# Designing an antibody Fv against an Alcaligenaceae monooxygenase

The target is a monooxygenase from Alcaligenaceae: MHLTITKFQVSPHLTEADVVSMFEQSTERYAQIPGLLAKHYFVGPGRQAGGVYLWENEAQAKAVLGAEFAEAIRQRFGSAPTVESMYCPLSLDNARRSVRIA

The starting heavy (HC) and light (LC) chains, each numbered sequentially: VH: QVQLVESGGGLVKPGGSLRLSCAASGFTFSNYSMNWVRQAPGKGLEWVGRIKTEVLRYTTDHAAPVKGRFAISRDDSENTLYLQMNSLKTEDTAVYYCTTQGYDKVGGFSAGLDVWGQGTMVTVSS VL: DIQMTQSPSSLSASVGDRVTITCRAGQSKVIDVNWYQQKPGKAPKLLIYATDKLQSGVPSRFSGSGSGTDFTLTISSLQREDFATYYCQQDIFGTSFGGGTKVEIK

In silico complex, binder last:
């Protein structure tokens, strides 16, 4: 498995409610992406926002989280995202009572 | 062939009701939010409402002029979108189009109304 | 509802002319617009999404741009098949269309 974390700064023209509304738009697309196992959208302090993604493999993450993704985030939210990538050997989901092992 | 075909339009008196259907083919209908857009004769485009997918629990939103009078539903097993129109007024006279919500490939943001039907005419007059 | 104000409402032009149509968003949080072409008796056709991205199959003479709340559609060299009505739209915060611009042959 592969974990990615994206982070960006939100334009001062957008409220938190605006950001959440824009995140909801994207859920229909991300729900259809093969190999995306889970995504958590977040809004943080200091106008930070982003996502935590769990993927089946790194190639699937790279196919989605590239230069076009960075431009889409810059265009909609006002700044380019940082993208951190990590090997994910284990994933525990207590709500579903499941463990995924890489 | 990606296609949307509206039906159910016609002449109806003010205060009446009508149900429009939109049959989809050539794509995975259940993956897309769907919109209704209308155009009165000689006028511009006006958004009527949207229904989201099962992931977003089929939630709906409507333009202010039709709230409480129009209802959007869908049947994913039949690849069909519906518009129930109640308490019709003469200002509801228009061609009604169904259309898909587009999304960009990578950000997942709205990217316009991609596929359109050819429309069905609704005339509300005495 | 976010108002989209489109101008001009109509214009006359000749084949080969450069045509520019503008659309102003009523709120600064609208940072992208889409553009549609509609010919008489036909459904609208998506031309441009996300301000400047051409839909598949749309000729490169069509382009879009934006600055602040002002957005433009440009046709660099008008062709006979481009005589139509053009609409801008935002679909980020609800959905709203501009009033349309009819491009007519001179």
């Amino acid at each position: 498995m592969h974990l990615t974390i994206t982070k960006f700064q939100v334009s001062p023209h957008l409220t938190e409610a605006d950001v959440v509304s824009m995140f909801e738009q994207s859920t229909e697309r991300y729900a259809q992406i093969p190999g995306l196992l889970a995504k958590h959208y977040f809004v943080g302090p200091g106008r930070q926002a982003g996502g935590v993604y769990l993927w089946e493999n790194e190639a699937q993450a790279k196919a989605v989280l590239g230069a076009e993704f960075a431009e889409a985030i810059r265009q909609r939210f006002g700044s380019a995202p940082t993208v951190e990538s990590m090997y994910c050997p284990l994933s525990l989901d207590n709500a579903r009572r499941s463990v995924r092992i890489a | 062939q990606v296609q949307l075909v509206e039906s159910g339009g016609g002449l109806v008196k003010p205060g009446g009701s009508l149900r429009l259907s939109c049959a989809a083919s050539g794509f995975t209908f259940s993956n897309y939010s769907m919109n209704w857009v209308r155009q009165a004769p000689g006028k511009g485009l006006e958004w009527v409402g949207r229904i989201k997918t099962e992931v977003l629990r089929y939630t709906t939103d409507h333009a202010a002029p039709v709230k409480g009078r129009f209802a959007i539903s869908r049947d994913d097993s039949e690849n069909t979108l519906y518009l129930q129109m109640n308490s019709l007024k003469t200002e509801d006279t228009a061609v009604y189009y169904c259309t898909t919500q587009g999304y960009d490939k990578v950000g997942g943001f709205s990217a316009g109304l991609d596929v359109w039907g050819q429309g069905t005419m609704v005339t509300v007059s005495s | 509802d976010i108002q989209m104000t489109q101008s001009p409402s109509s214009l006359s032009a000749s084949v080969g002319d450069r045509v520019t149509i503008t659309c102003r968003a009523g709120q600064s949080k609208v940072i992208d617009v889409n553009w549609y072409q509609q010919k008489p008796g036909k459904a609208p056709k998506l031309l441009i999404y996300a301000t400047d991205k051409l839909q598949s199959g749309v000729p490169s003479r069509f382009s879009g741009s934006g600055s602040g709340t002002d957005f433009t559609l440009t046709i660099s060299s008008l062709q006979r098949e481009d005589f139509a009505t053009y609409y801008c739209q935002q679909d980020i915060f609800g959905t709203s269309f501009g009033g349309g611009t009819k491009v007519e042959i001179k």

Every structure here is computed, so every effect on binding is a prediction rather than a measurement.

## Around target R29 and R76

We begin with HC K105S and LC A50F, and predicted binding is essentially unchanged. HC 105 hydrogen-bonds to target R29 through its backbone, which serine does just as lysine did. LC F50 reaches target R76, where alanine had no lasting contact, but the pair brings no net benefit. The starting design remains our template.

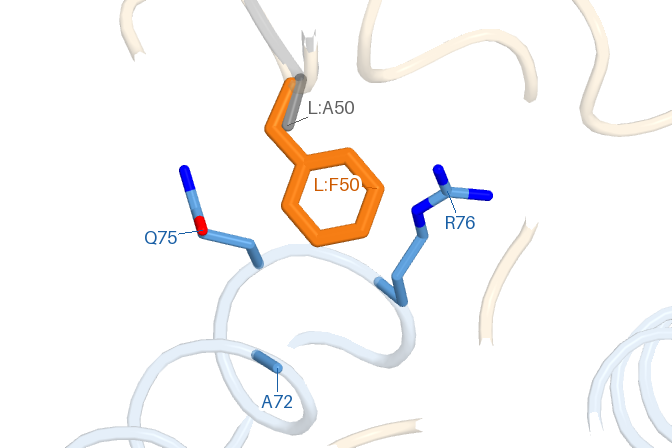
LC A50F near target A72, Q75 and R76, with the old side chain gray, the new one orange and the target's residues blue. Throughout, dashed lines are the polar contacts of just the one model drawn; the text goes by what most predictions agree on, which may be fewer bonds.

With HC V55R and HC D104I, the modelled interaction gets weaker. Arginine rests against target A31 much as valine did. Isoleucine, however, only grazes target R29 and R76, and the aspartate's backbone hydrogen bond to R29 disappears. Losing that bond, and a negative charge near arginines, may explain the drop.

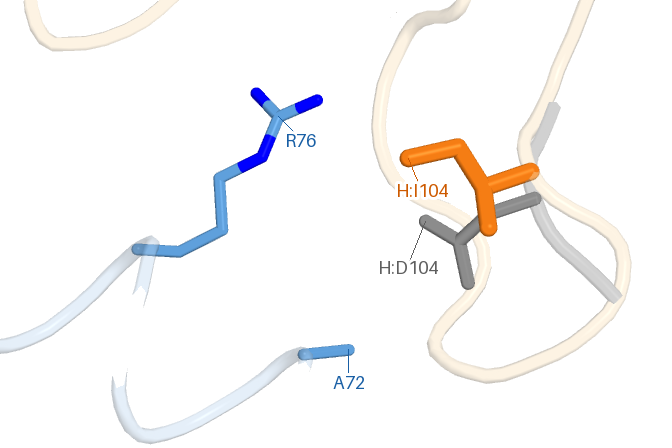
HC D104I with target A72 and R76.

Next, HC K105T with LC I92M scores level with the template. Threonine also preserves the backbone bond to target R29, suggesting that the side chain here matters little. Methionine keeps LC 92's backbone bond to target Q25 and adds contact with R76, without an overall gain.

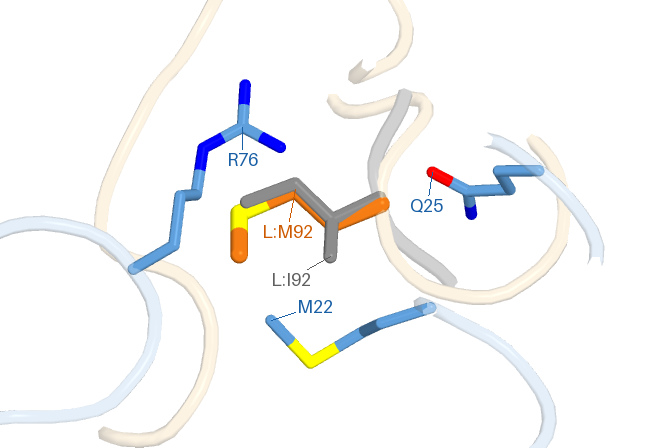
LC I92M with target M22, Q25 and R76.

The design carrying HC F109M, LC D32G and LC F93W is predicted to bind more weakly. The HC phenylalanine lay against target A72, R76 and F77, whereas methionine holds only R76. Glycine removes LC D32's salt bridge to that arginine. Tryptophan adds target S21 to the existing D18 and M22 contacts, apparently too little to compensate.

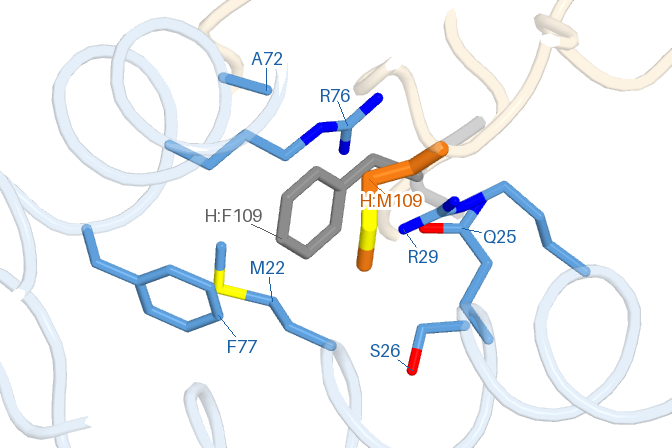
HC F109M among target M22, A72, R76 and F77.

## CDR-L1, target H13 and target E28

Now take LC S28D and LC V30R: the modelled interaction gets stronger. Serine only brushed target H13, while aspartate sits against it and forms a hydrogen bond. Valine had no stable partner, while arginine bonds to the backbone of target R74, Q75 and R76, and its own backbone bonds to R76 too. These residues end a helix, where exposed carbonyls suit a positive hydrogen-bond donor. LC I31 loses its R76 contact, but the pair goes forward as the new template.

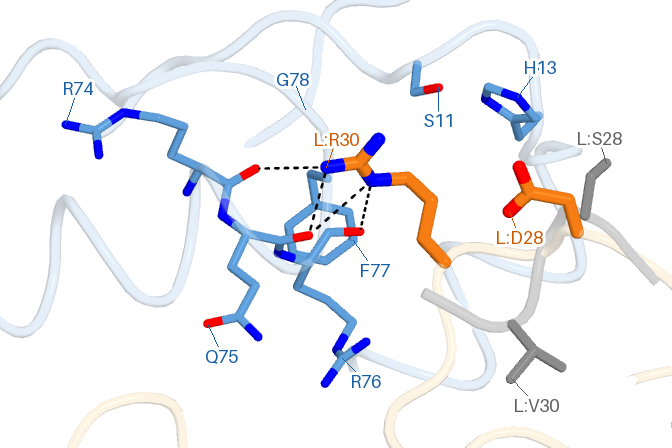
LC V30R and LC S28D with target H13, R74, Q75 and R76.

HC Y32D, HC K52R and LC D28H together leave predicted binding about where it was. HC 32 has no persistent contact either way, and arginine at HC 52 stays as loosely associated with target E24 and E28 as lysine was. LC H28 still lies against target H13 but loses the hydrogen bond, so that bond may be dispensable.

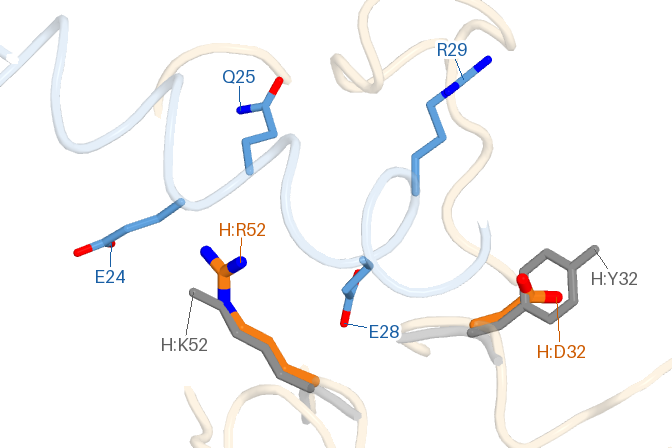
HC K52R and HC Y32D near target E24, Q25, E28 and R29.

The trial of HC K52Y, HC Y103D and LC R30N scores far below the template. The new tyrosine meets target E28, but HC 103 gives up both its packing and its hydrogen bond there. An aspartate beside that glutamate is plausibly repelled. The shorter LC N30 retains only the bond to target R76's backbone, and HC S110 lets go of target Q25. With losses on both chains, we cannot single out a cause.

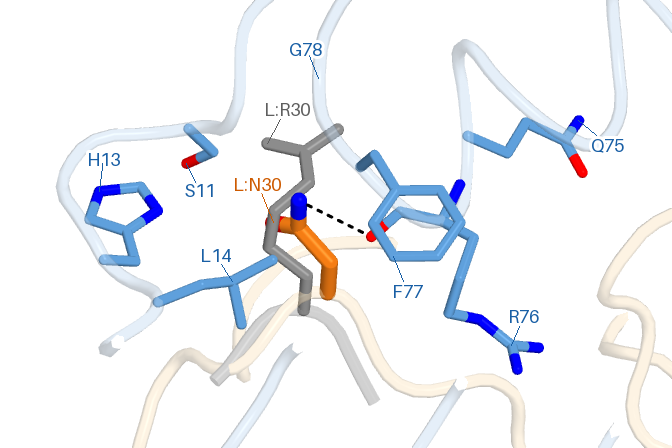
LC R30N with target Q75, R76 and F77.

## CDR-H3 and its light-chain neighbors

With HC Y103H, HC A111V and HC G112W, the Fv is predicted to bind more tightly. Histidine loses tyrosine's hydrogen bond to target E28 but lies against both E28 and R29. Valine reaches target Q25, which alanine did not, while tryptophan, like glycine, finds no lasting partner. Nearby, HC G107 gains a backbone bond to target Y30, and HC T53 releases E28. The loop may simply sit better, and all three substitutions enter the template.

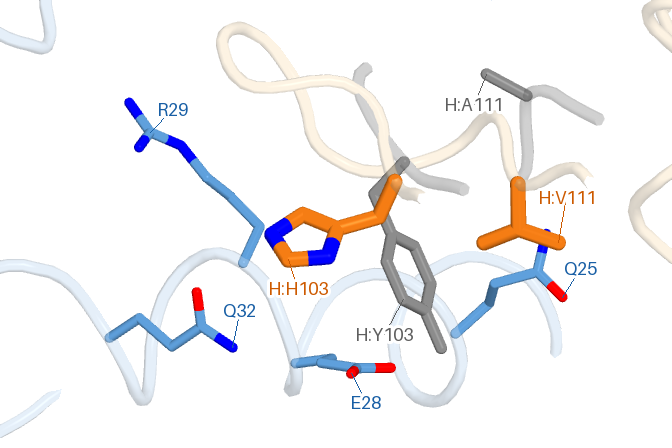
HC Y103H and HC A111V with target Q25, E28, R29 and Q32.

What about HC V111A with LC R30K? The modelled interaction gets weaker. Alanine largely withdraws from target Q25. In this template, LC R30 rests on target L14, R76 and F77 and bonds to the backbone of Q75 and R76. Lysine keeps only the bond made by its own backbone, which suggests that charge alone cannot replace arginine's broad, flat guanidinium group.

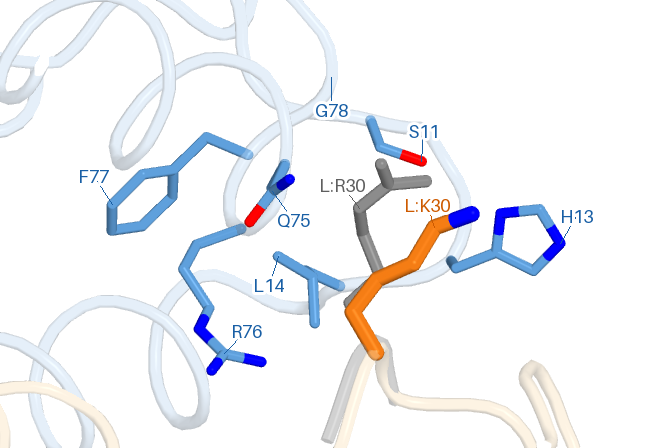
LC R30K with target L14, Q75, R76 and F77.

HC D104W plus LC F93Y scores far below the template. Beforehand, the aspartate only skims target R29, and the phenylalanine only skims target S21. Afterwards, the complex cannot be modelled reliably. Added bulk may be the trouble, but there are no dependable contacts to explain the result.

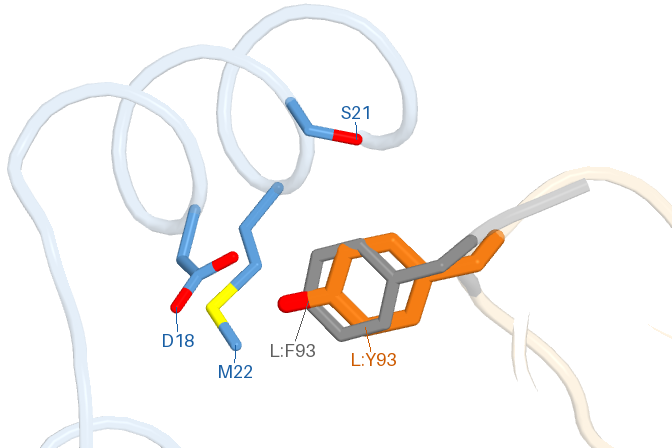
LC F93Y with target D18, S21 and M22.

For HC V55L, HC F109Y and LC D28S, predicted binding is much weaker. Leucine loosens the contact with target A31. Tyrosine keeps phenylalanine's packing against target M22, S26, I73, R76 and F77 and adds F23, but loses the backbone bond to Q25. Its hydroxyl may fit poorly in this largely nonpolar pocket. Meanwhile, serine abandons target H13, and neighboring LC K29 loses its hold on H13 and L14.

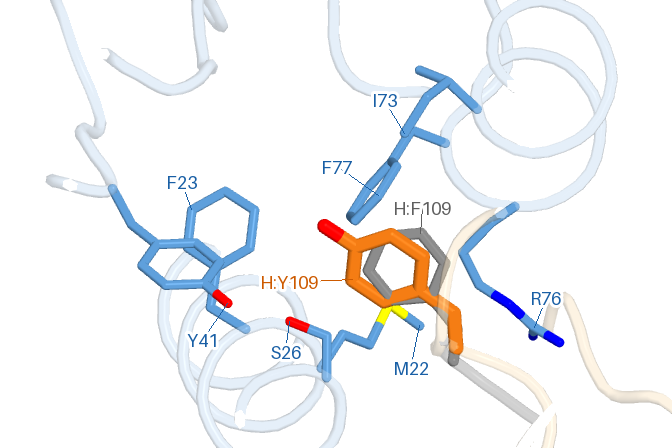
HC F109Y among target M22, F23, S26, I73, R76 and F77.

Pairing HC D104E with LC R30S gives a design that scores below the template. Glutamate stays as marginal to target R29 as aspartate was, though HC K105 and G107 lose their backbone bonds and HC G108 gains one. Serine bonds to target H13 and touches R76, but gives up arginine's bonds to the helix end, probably for lack of reach.

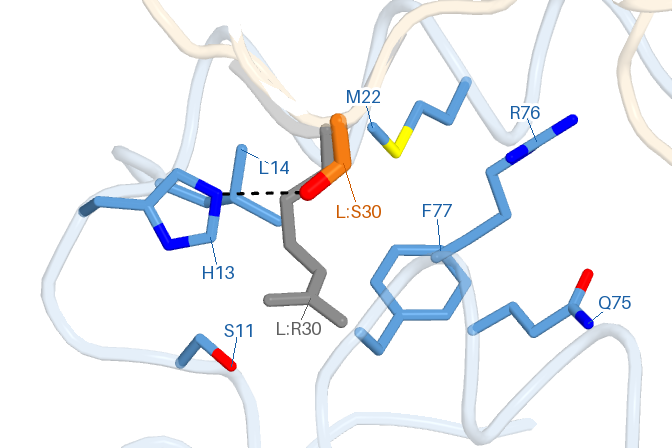
LC R30S with target H13, L14, Q75, R76 and F77.

HC Y32H and HC S110Q make no appreciable difference to the modelled interaction. Either ring at HC 32 sits at the fringe of target E28. Glutamine drops serine's hydrogen bond to target R76, so that bond seems not to be essential. The template stays.

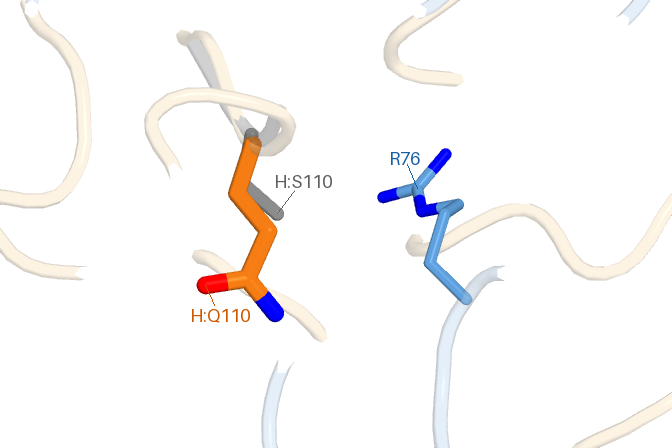
HC S110Q beside target R76.

## Target E28 and the tip of CDR-H3

The combination of HC S33V and LC D32Q is predicted to bind more tightly. Valine trades serine's hydrogen bonds to target E28 for packing, and HC H103 now bonds to that glutamate. Glutamine gives up LC 32's salt bridge to target R76, remaining only loosely near Q75 and R76. Better organization around E28 could outweigh the loss, although neither substitution is tested alone. Both join the template.

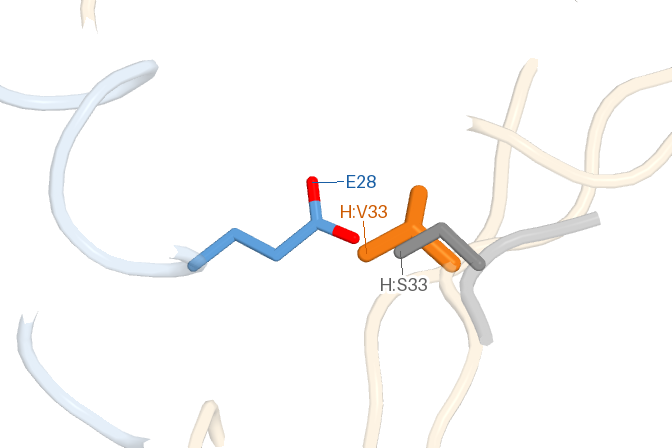
HC S33V beside target E28.

With HC V106P and HC G108Y, the modelled interaction gets weaker. Proline shifts HC 106 from target E68 to Y30, I33 and V64. Tyrosine, replacing a glycine with only glancing contacts, meets target A72 and makes a backbone bond to R29. Yet HC H103 loses its bond to target E28, and HC K105 its bond to R29, despite gaining a salt bridge to E68. Adding proline and removing glycine both restrict the backbone, which may distort the loop.

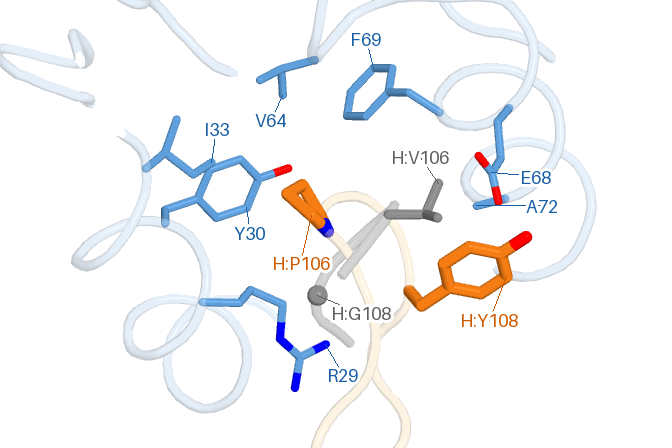
HC V106P and HC G108Y with target R29, Y30, I33, V64, E68 and A72.

## What this target wants

The best design carries HC S33V, Y103H, A111V and G112W with LC S28D, V30R and D32Q. It is predicted to bind far more tightly than the start.

Its sequence is: VH: QVQLVESGGGLVKPGGSLRLSCAASGFTFSNYVMNWVRQAPGKGLEWVGRIKTEVLRYTTDHAAPVKGRFAISRDDSENTLYLQMNSLKTEDTAVYYCTTQGHDKVGGFSVWLDVWGQGTMVTVSS VL: DIQMTQSPSSLSASVGDRVTITCRAGQDKRIQVNWYQQKPGKAPKLLIYATDKLQSGVPSRFSGSGSGTDFTLTISSLQREDFATYYCQQDIFGTSFGGGTKVEIK

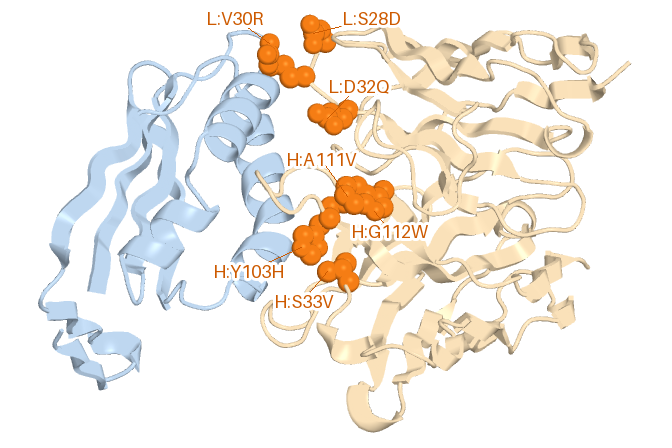
The whole final complex, with the target pale blue, the binder pale orange and the side chains that differ from the start as orange spheres.

Because substitutions come in groups, these preferences are inferences. On the light chain, the predictions favor arginine at LC 30 to cap the target helix at R74 to R76; every design with asparagine, lysine or serine there scores lower. LC 28 should reach target H13, as aspartate and histidine do. LC K29 pairs with target D18, LC I92 and F93 cover M22, and LC D91 supplies a salt bridge to R76.

On the heavy chain, they favor phenylalanine at HC 109 in the pocket lined by target M22, I73 and F77, and a small hydrophobic side chain, valine, at HC 111 against Q25. Target E28 suits packing from HC V33 and L56, with hydrogen bonds from HC Q101 and H103. Backbone bonds from HC 105 and 107 hold target R29 and Y30.

The predictions argue against an acid at HC 103, replacing HC D104, enlarging HC V55 or LC F93, and stiffening the tip of CDR-H3. Above all, they favor added contacts that leave the neighboring ones intact.